# Nanobody substitutions against the toxin of the RelE-RelB toxin-antitoxin system

Target toxin: MTPGSKLYQIEYIEDVVKNDMPSLSTSAKKLIKKAIEERLMADPIGFGKPLRYSLKGHRRLRVSDYRIVYRIEAETNTVVIIAIKHRKEVYDDF

Starting nanobody: EVQLLESGGGLVQPGGSLRLSCAASGFTIEYYAMSWVRQAPGKGPEWVSGIAPFIDLTYYADSVKGRFTISRDNSKNTLYLQMNSLRAEDTAVYYCAKHRNSGVYSFDFFYRGQGTLVTVSS

Modelled complex:
């Protein structure tokens, strides 16, 4: 790992753990796990799109029919995942 | 009710191997950060190893890197610790721990089991 390309830690809020994760199919879990490992841990700024309005300060990553909403905590080099939702449950602001 | 039941401890010679198991009930182990913590007689607890929720990212204390392997089997809701090249200083009661949140580096775990004793002695 080169300087400035340090891998990010991943955290999940309780709602994601209790509600979002259990609702995922096996195939969806596989895609989402891969996206977290390969994109969010590596470059959450470059891969995700910033969100506006009520979610200002958060970012969105598209994974097939799902969206991962997260924020970056720079002081701890951590991506905090706040939602993993199907695109039908998420509008552009999410 | 959250329950964690550790097993697999015992007496082993230096250089030997043991595999610890932690059967979990009352929650789905895949979705939580899980750790192994050990406590040697007369000492405070020492974090040994952890596994991230959801993804299979694993972490190790420097004292065990290359010798111990944490894993889980989501279909059996069970956490494992494979311990190889055991040393006298590995003698301790080993506890499986469930973290409140996803952070593996935090010692803020909410539950642990009763533990399983590992004794490494000639």
């Amino acid at each position: 790992m080169t300087p400035g390309s340090k891998l990010y830690q991943i955290e999940y809020i309780e709602d994601v753990v209790k509600n979002d994760m259990p609702s995922l199919s096996t195939s969806a879990k596989k895609l989402i796990k891969k996206a977290i490992e390969e994109r969010l841990m590596a470059d959450p700024i470059g891969f995700g799109k910033p969100l506006r309005y009520s979610l200002k300060g958060h970012r969105r990553l598209r994974v097939s029919d799902y969206r991962i909403v997260y924020r970056i905590e720079a002081e701890t080099n951590t991506v905090v995942i706040i939602a993993i939702k199907h695109r039908k449950e998420v509008y552009d602001d999410f | 009710e959250v329950q964690l039941l550790e097993s697999g401890g015992g007496l082993v010679q230096p250089g030997g191997s043991l595999r610890l198991s932690c059967a979990a009930s009352g929650f789905t182990i895949e979705y939580y950060a899980m750790s192994w913590v050990r406590q040697a007689p007369g000492k405070g607890p020492e974090w040994v190893s952890g596994i991230a929720p959801f993804i299979d990212l694993t972490y190790y204390a420097d004292s065990v890197k290359g010798r111990f392997t944490i894993s889980r089997d989501n279909s059996k809701n069970t956490l494992y610790l494979q311990m190889n090249s055991l040393r006298a200083e590995d003698t301790a009661v080993y506890y499986c721990a469930k973290h409140r949140n996803s952070g593996v580096y935090s010692f803020d775990f909410f539950y642990r089991g009763q533990g399983t004793l590992v004794t490494v002695s000639s």

The site combines a target strand, Q9 to Y12, with a mostly helical surface where hydrophobic V17, M21, P22, I36 and M41 lie among charged K29, K33 and E37. The binder's CDR1 meets the area around target V17, M21 and K29, its CDR2 lies against the helix carrying K33 and I36, and its CDR3 reaches the strand. Numbering is sequential along each chain and follows no antibody scheme.

All structures and binding effects here are computed, and none is measured. Each candidate is compared with the reference, the best design so far, which is initially the starting nanobody.

## CDR2 and the helical surface

Problem: Does I55T raise, lower or preserve binding?

Solution: It lowers predicted binding. In CDR2, I55 rests against target K33, I36 and E37, whereas the candidate cannot be placed reliably. Threonine keeps the branched shape but is smaller and more polar, so it probably covers I36 and the neighbouring side-chain carbons less well.

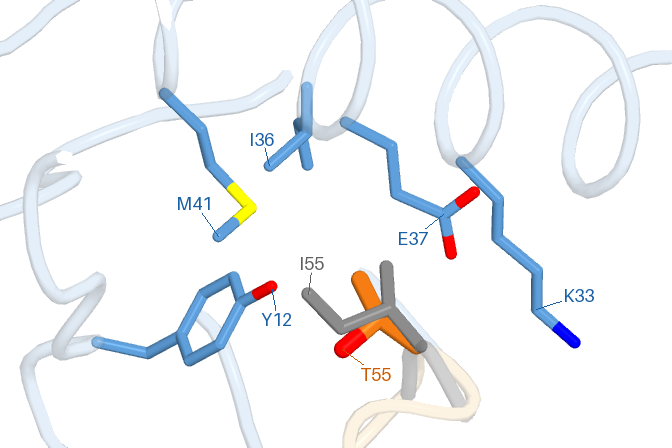
I55T, with the old side chain in gray, the new one in orange and target residues, including K33, I36 and E37, in blue. Each close-up shows one of several predicted models, with close polar atoms joined by dashes; the discussion ignores those that don't recur across predictions.

Problem: Would I welcome or regret ordering F54R?

Solution: Probably regret it; predicted binding is far worse. Binder F54 sits among target M21, K29, K33 and I36. The arginine candidate has no dependable pose, plausibly because it trades a hydrophobic ring for a positive charge beside two lysines.

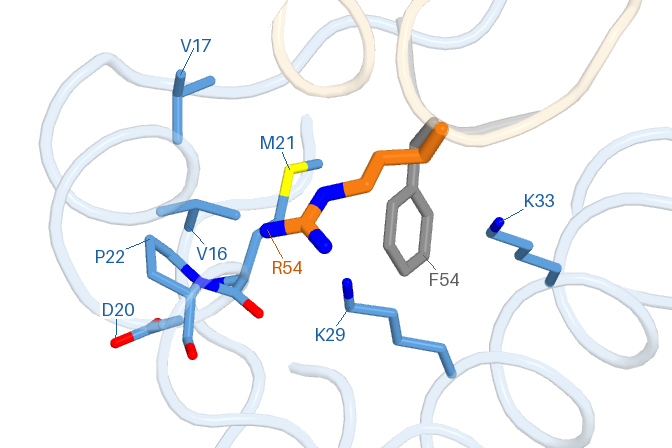
F54R laid onto the earlier pose, with target M21, K29 and K33.

Problem: How do F54M and G103H together change affinity?

Solution: They probably lower it, and the modelled placement becomes uncertain. Methionine is hydrophobic but lacks the flat ring of F54, while histidine adds bulk in CDR3 where G103 only grazes target E11. Either could be responsible.

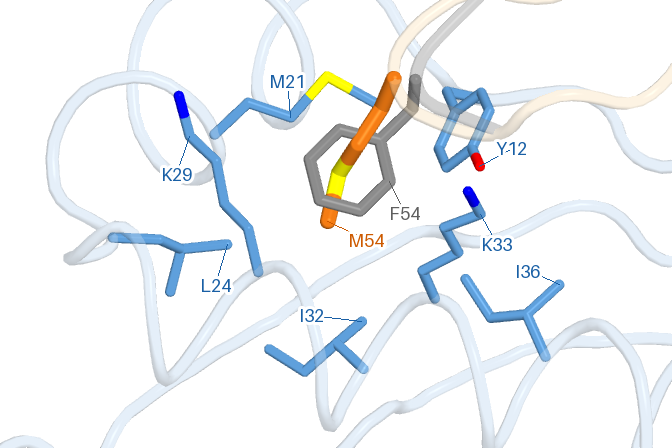
F54M among target M21, K29, K33 and I36.

Problem: Do Y31F and I55W raise, lower or preserve binding?

Solution: They lower predicted binding sharply. In CDR1, Y31 lies against target M21, P22 and K29 and hydrogen-bonds to K29. Phenylalanine lacks its hydroxyl, and tryptophan may be too large for the space I55 fills. Without a trustworthy pose, both explanations remain inferences.

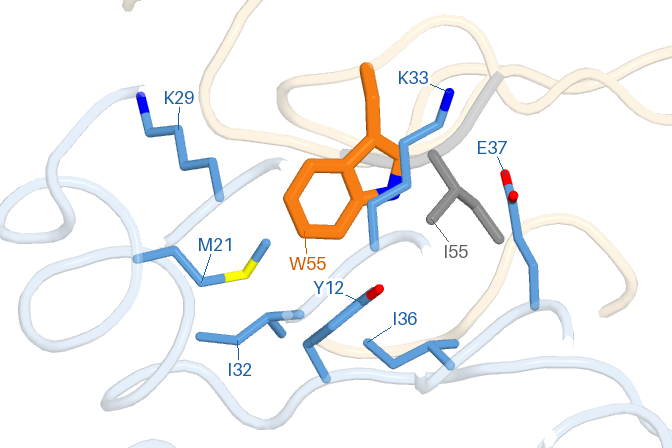
I55W near target K33, I36 and E37.

Problem: Would I welcome or regret ordering I55Q?

Solution: Probably regret it; computed binding is far worse, with no settled pose. Glutamine puts a flexible, polar amide where isoleucine meets target I36. Like threonine, it suggests that this position needs a nonpolar surface.

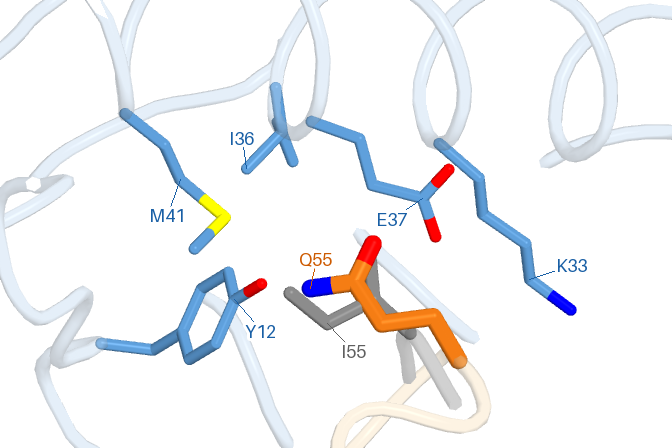
I55Q laid onto the earlier pose, with target K33, I36 and E37.

Problem: How do F54Y and S102A change affinity?

Solution: They are expected to lower it. Tyrosine adds a hydroxyl to the ring beside target M21 and I36. Alanine removes one from binder S102, which touches target E11 and Y12 and hydrogen-bonds to the Y12 backbone. The new pose is unreliable, and the two effects cannot be separated.

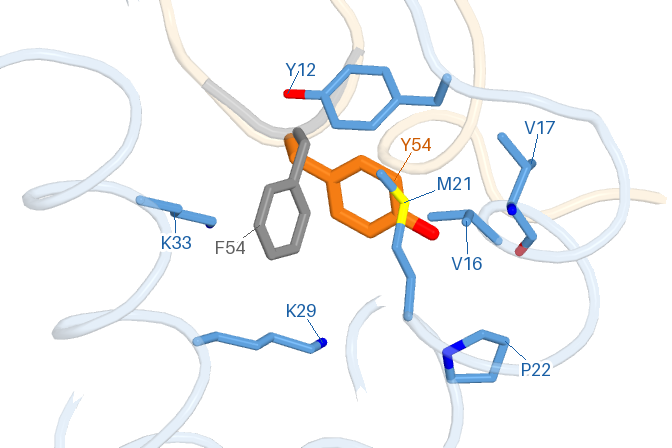
F54Y laid onto the earlier pose, with target M21, K29 and K33.

## The flanks in CDR2 and CDR3

Problem: Do L57V and N101G raise, lower or preserve binding?

Solution: They raise predicted binding, and this candidate becomes the reference. Binder L57 touches target M41, while the shorter valine meets both E37 and M41. The backbone of binder D56 gains a hydrogen bond to target E37, although their negative charges also draw close. Position 101 in CDR3 has no steady contact before or after. CDR2 may seat more closely, but neither substitution is tested alone.

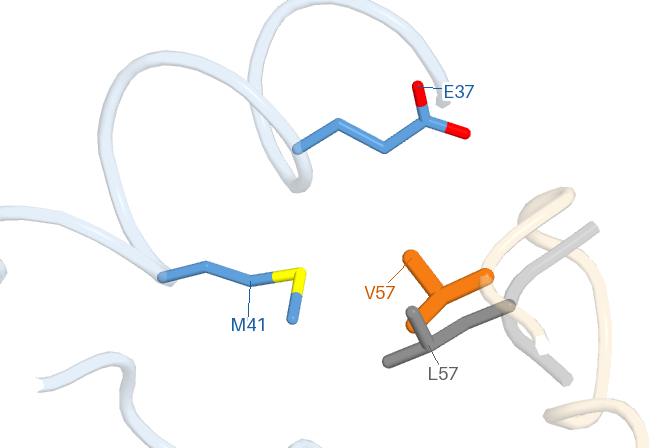
L57V beside target E37 and M41.

Problem: Would I welcome or regret ordering G103K?

Solution: Probably welcome it; predicted binding improves, and K103 is carried forward. Glycine brushes target I10, E11 and Y12, and lysine brushes only E11. Elsewhere, binder Y31 gains packing against target K29. Attraction to E11 is possible, but these light contacts do not clearly explain the gain.

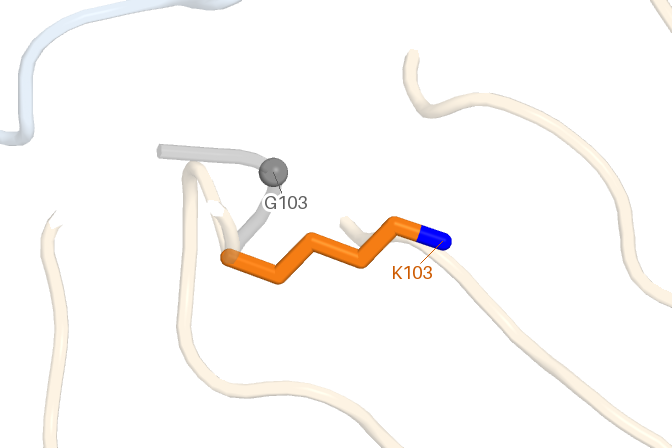
G103K, with the old binder laid onto the new pose and no target residue near enough to draw.

## The CDR2 tip together with CDR3

Problem: How do I55W and Y105H change affinity?

Solution: They lower predicted affinity greatly and leave no reliable pose. In this reference, I55 contacts target I10, K33, I36 and E37, while binder Y105 has no steady partner. Crowding by tryptophan is therefore the likelier cause, though it is not isolated.

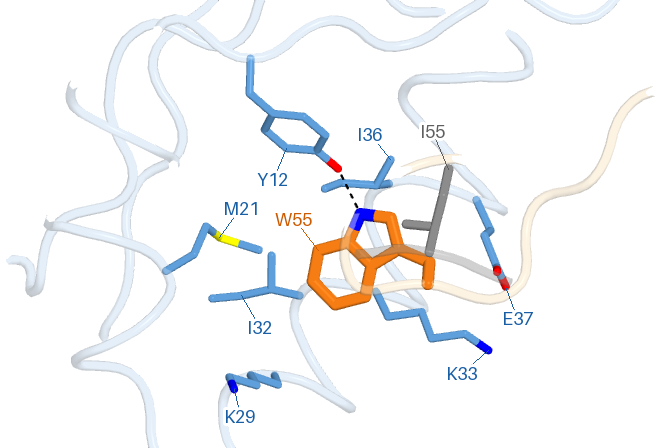
I55W beside target K33, I36 and E37.

Problem: Do I55T and S102T raise, lower or preserve binding?

Solution: They lower modelled binding substantially. T55 keeps target I36 and E37 but loses I10 and K33. T102 keeps the hydrogen bond to the target Y12 backbone and leans on Y12 instead of E11. The pose shifts: binder Y31 loses its packing against target K29, while binder V57 and Y59 meet target E37 and P3, respectively. The new contacts apparently do not compensate.

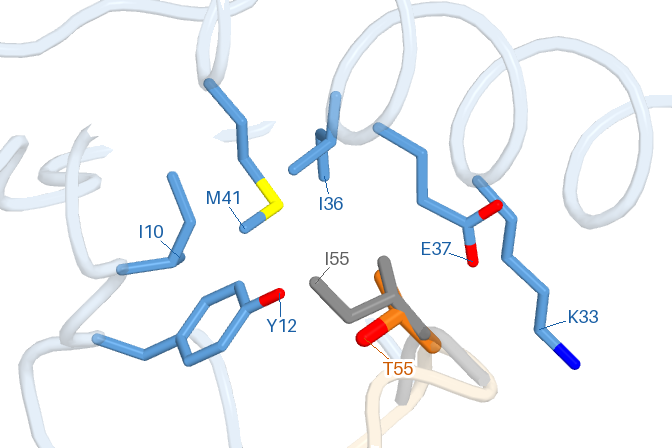
I55T with target I10, K33, I36 and E37.

Problem: Would I welcome or regret ordering I55Y with Y105K?

Solution: Probably regret it; predicted binding is far worse, and placement is uncertain. Binder Y105 has no steady contact to lose, although lysine adds a charge. Tyrosine at 55, like tryptophan, may fit poorly against the target helix.

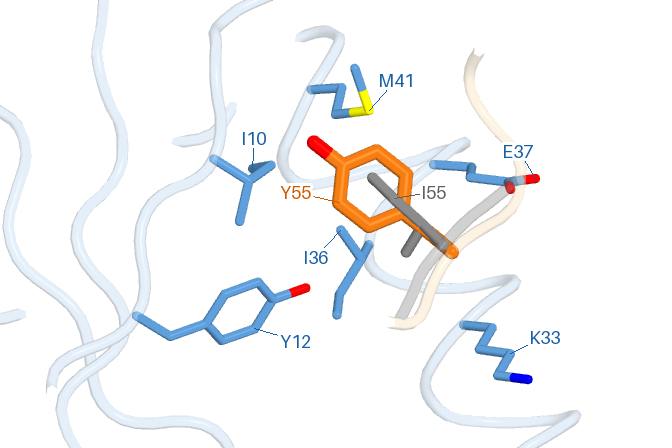
I55Y near target I10, K33, I36 and E37.

Problem: How do F54Y and R100H change affinity?

Solution: They are predicted to lower it. Binder F54 nestles among target Y12, M21, K29, I32, K33 and I36, but Y54 lies against V17, M21 and P22 in a shifted pose. Its CDR2 neighbours gain contacts with target Y12 and V17. Meanwhile binder E30 loses its salt bridge to target K33, and binder Y31 leaves target M21 and P22. Neither residue at 100 makes steady contact, so the added hydroxyl is the likelier, though unproven, cause.

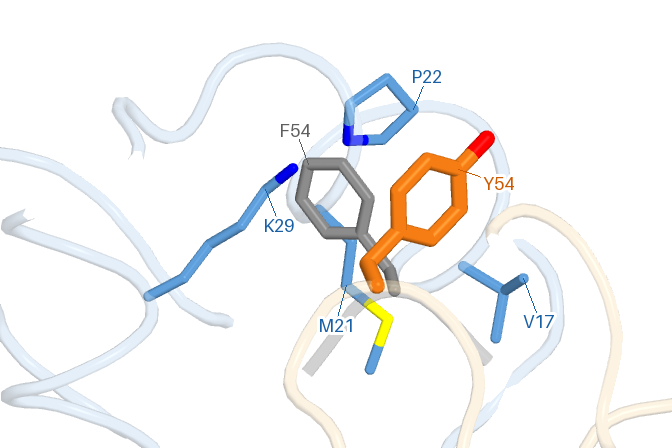
F54Y with target V17, M21, P22 and K29, the old binder laid onto the new pose.

## Around the rim, from CDR1 to the target strand

Problem: Does Y32K raise, lower or preserve binding?

Solution: It lowers predicted binding. In CDR1, Y32 rests on target V17, which lysine hardly reaches. A flexible, charged chain probably covers this hydrophobic spot less well than a ring does.

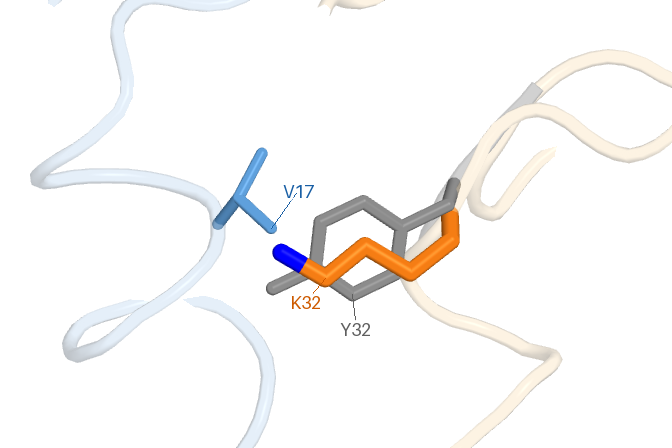
Y32K beside target V17.

Problem: Would I welcome or regret ordering P53A with K103L?

Solution: Probably welcome it; computed binding improves, and both enter the reference. In CDR2, A53 keeps proline's contact with target Y12. L103 lies against target Q9 and E11, where lysine only grazes E11. Binder Y31 also trades packing against target K29 for V17. Leucine may cover the strand's side-chain carbons better, but the credit belongs to the pair.

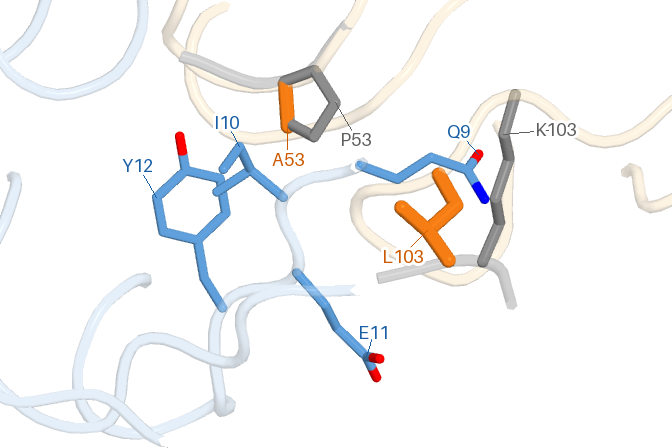
K103L and P53A with target Q9 to Y12, the old binder laid onto the new pose.

Problem: How do I55S and V57T change affinity?

Solution: They are expected to lower it greatly. I55 contacts target K33, I36 and E37, but serine only skims K33. T57 gives up target M41 and just brushes E37. Binder D56 loses its hydrogen bond to target E37 and binder S102 its packing against target Y12, although binder Y59 reaches target P3. Together, the polar replacements seem to strip away much of CDR2's hydrophobic contact.

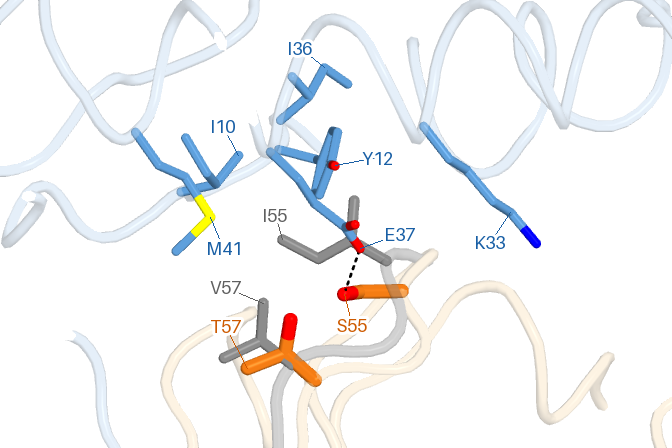
I55S and V57T near target K33, I36, E37 and M41.

Problem: Does F110D raise, lower or preserve binding?

Solution: It raises predicted binding and joins the reference. Neither residue at this CDR3 position steadily touches the target, and binder S102 loses packing against target E11. The contacts do not explain the improvement.

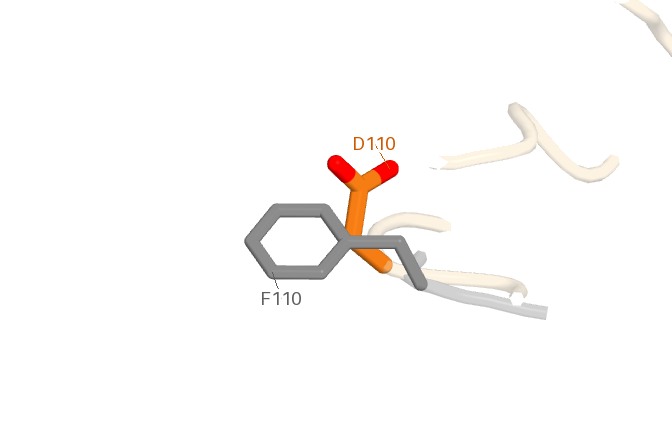
F110D, with no target residue near enough to draw.

Problem: Would I welcome or regret ordering S102V with L103H?

Solution: Probably regret it; predicted binding is far worse. V102 still touches target Y12 but lacks serine's hydroxyl, and the hydrogen bond to the Y12 backbone disappears. H103 loses target Q9 and scarcely meets E11. Either change could loosen CDR3's hold on the strand.

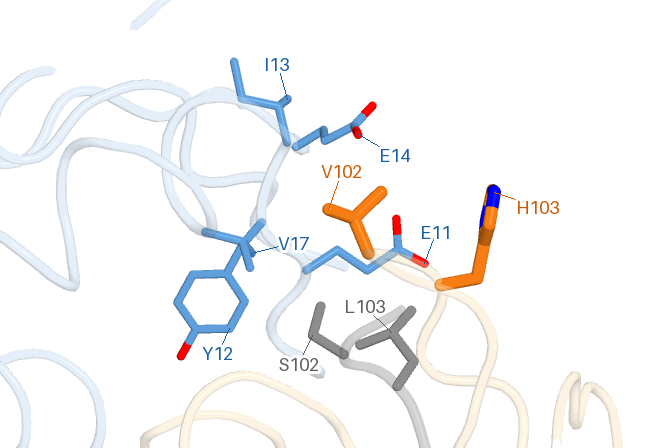
S102V and L103H near target E11 and Y12, the old binder laid onto the new pose.

## The whole interface

The best design carries P53A, L57V, N101G, G103L and F110D, and its predicted binding is far better than that of the start, with a confidently modelled interface.

Its sequence: EVQLLESGGGLVQPGGSLRLSCAASGFTIEYYAMSWVRQAPGKGPEWVSGIAAFIDVTYYADSVKGRFTISRDNSKNTLYLQMNSLRAEDTAVYYCAKHRGSLVYSFDFDYRGQGTLVTVSS

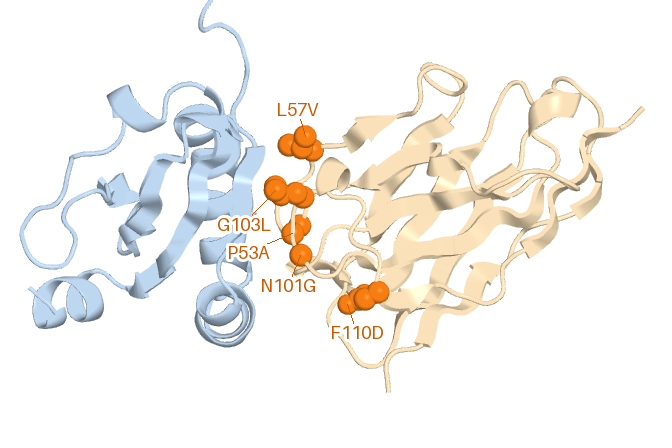
The final complex, with the target in pale blue, the binder in pale orange and side chains that differ from the start as orange spheres.

The predictions favor a hydrophobic CDR2 center: phenylalanine at 54 among target Y12, M21, K29, K33 and I36, and isoleucine at 55 against target I10, K33, I36 and E37. Beside them, binder A53 meets target Y12, V57 covers target M41, and the D56 backbone hydrogen-bonds to target E37.

In CDR1, the favored design keeps acidic E30 paired with target K29 and K33, and tyrosines at 31 and 32 over the target's V17, M21 and P22 patch. In CDR3, it uses serine at 102 to hydrogen-bond to the strand and leucine at 103 to lie along it. Aspartate is preferred to phenylalanine at 110 for no evident reason.

The predictions argue most directly against polar residues at 55, arginine at 54 and lysine at 32. On evidence from paired substitutions only, they also discourage large aromatics at 55, methionine or tyrosine at 54, and removing the hydroxyl at 102.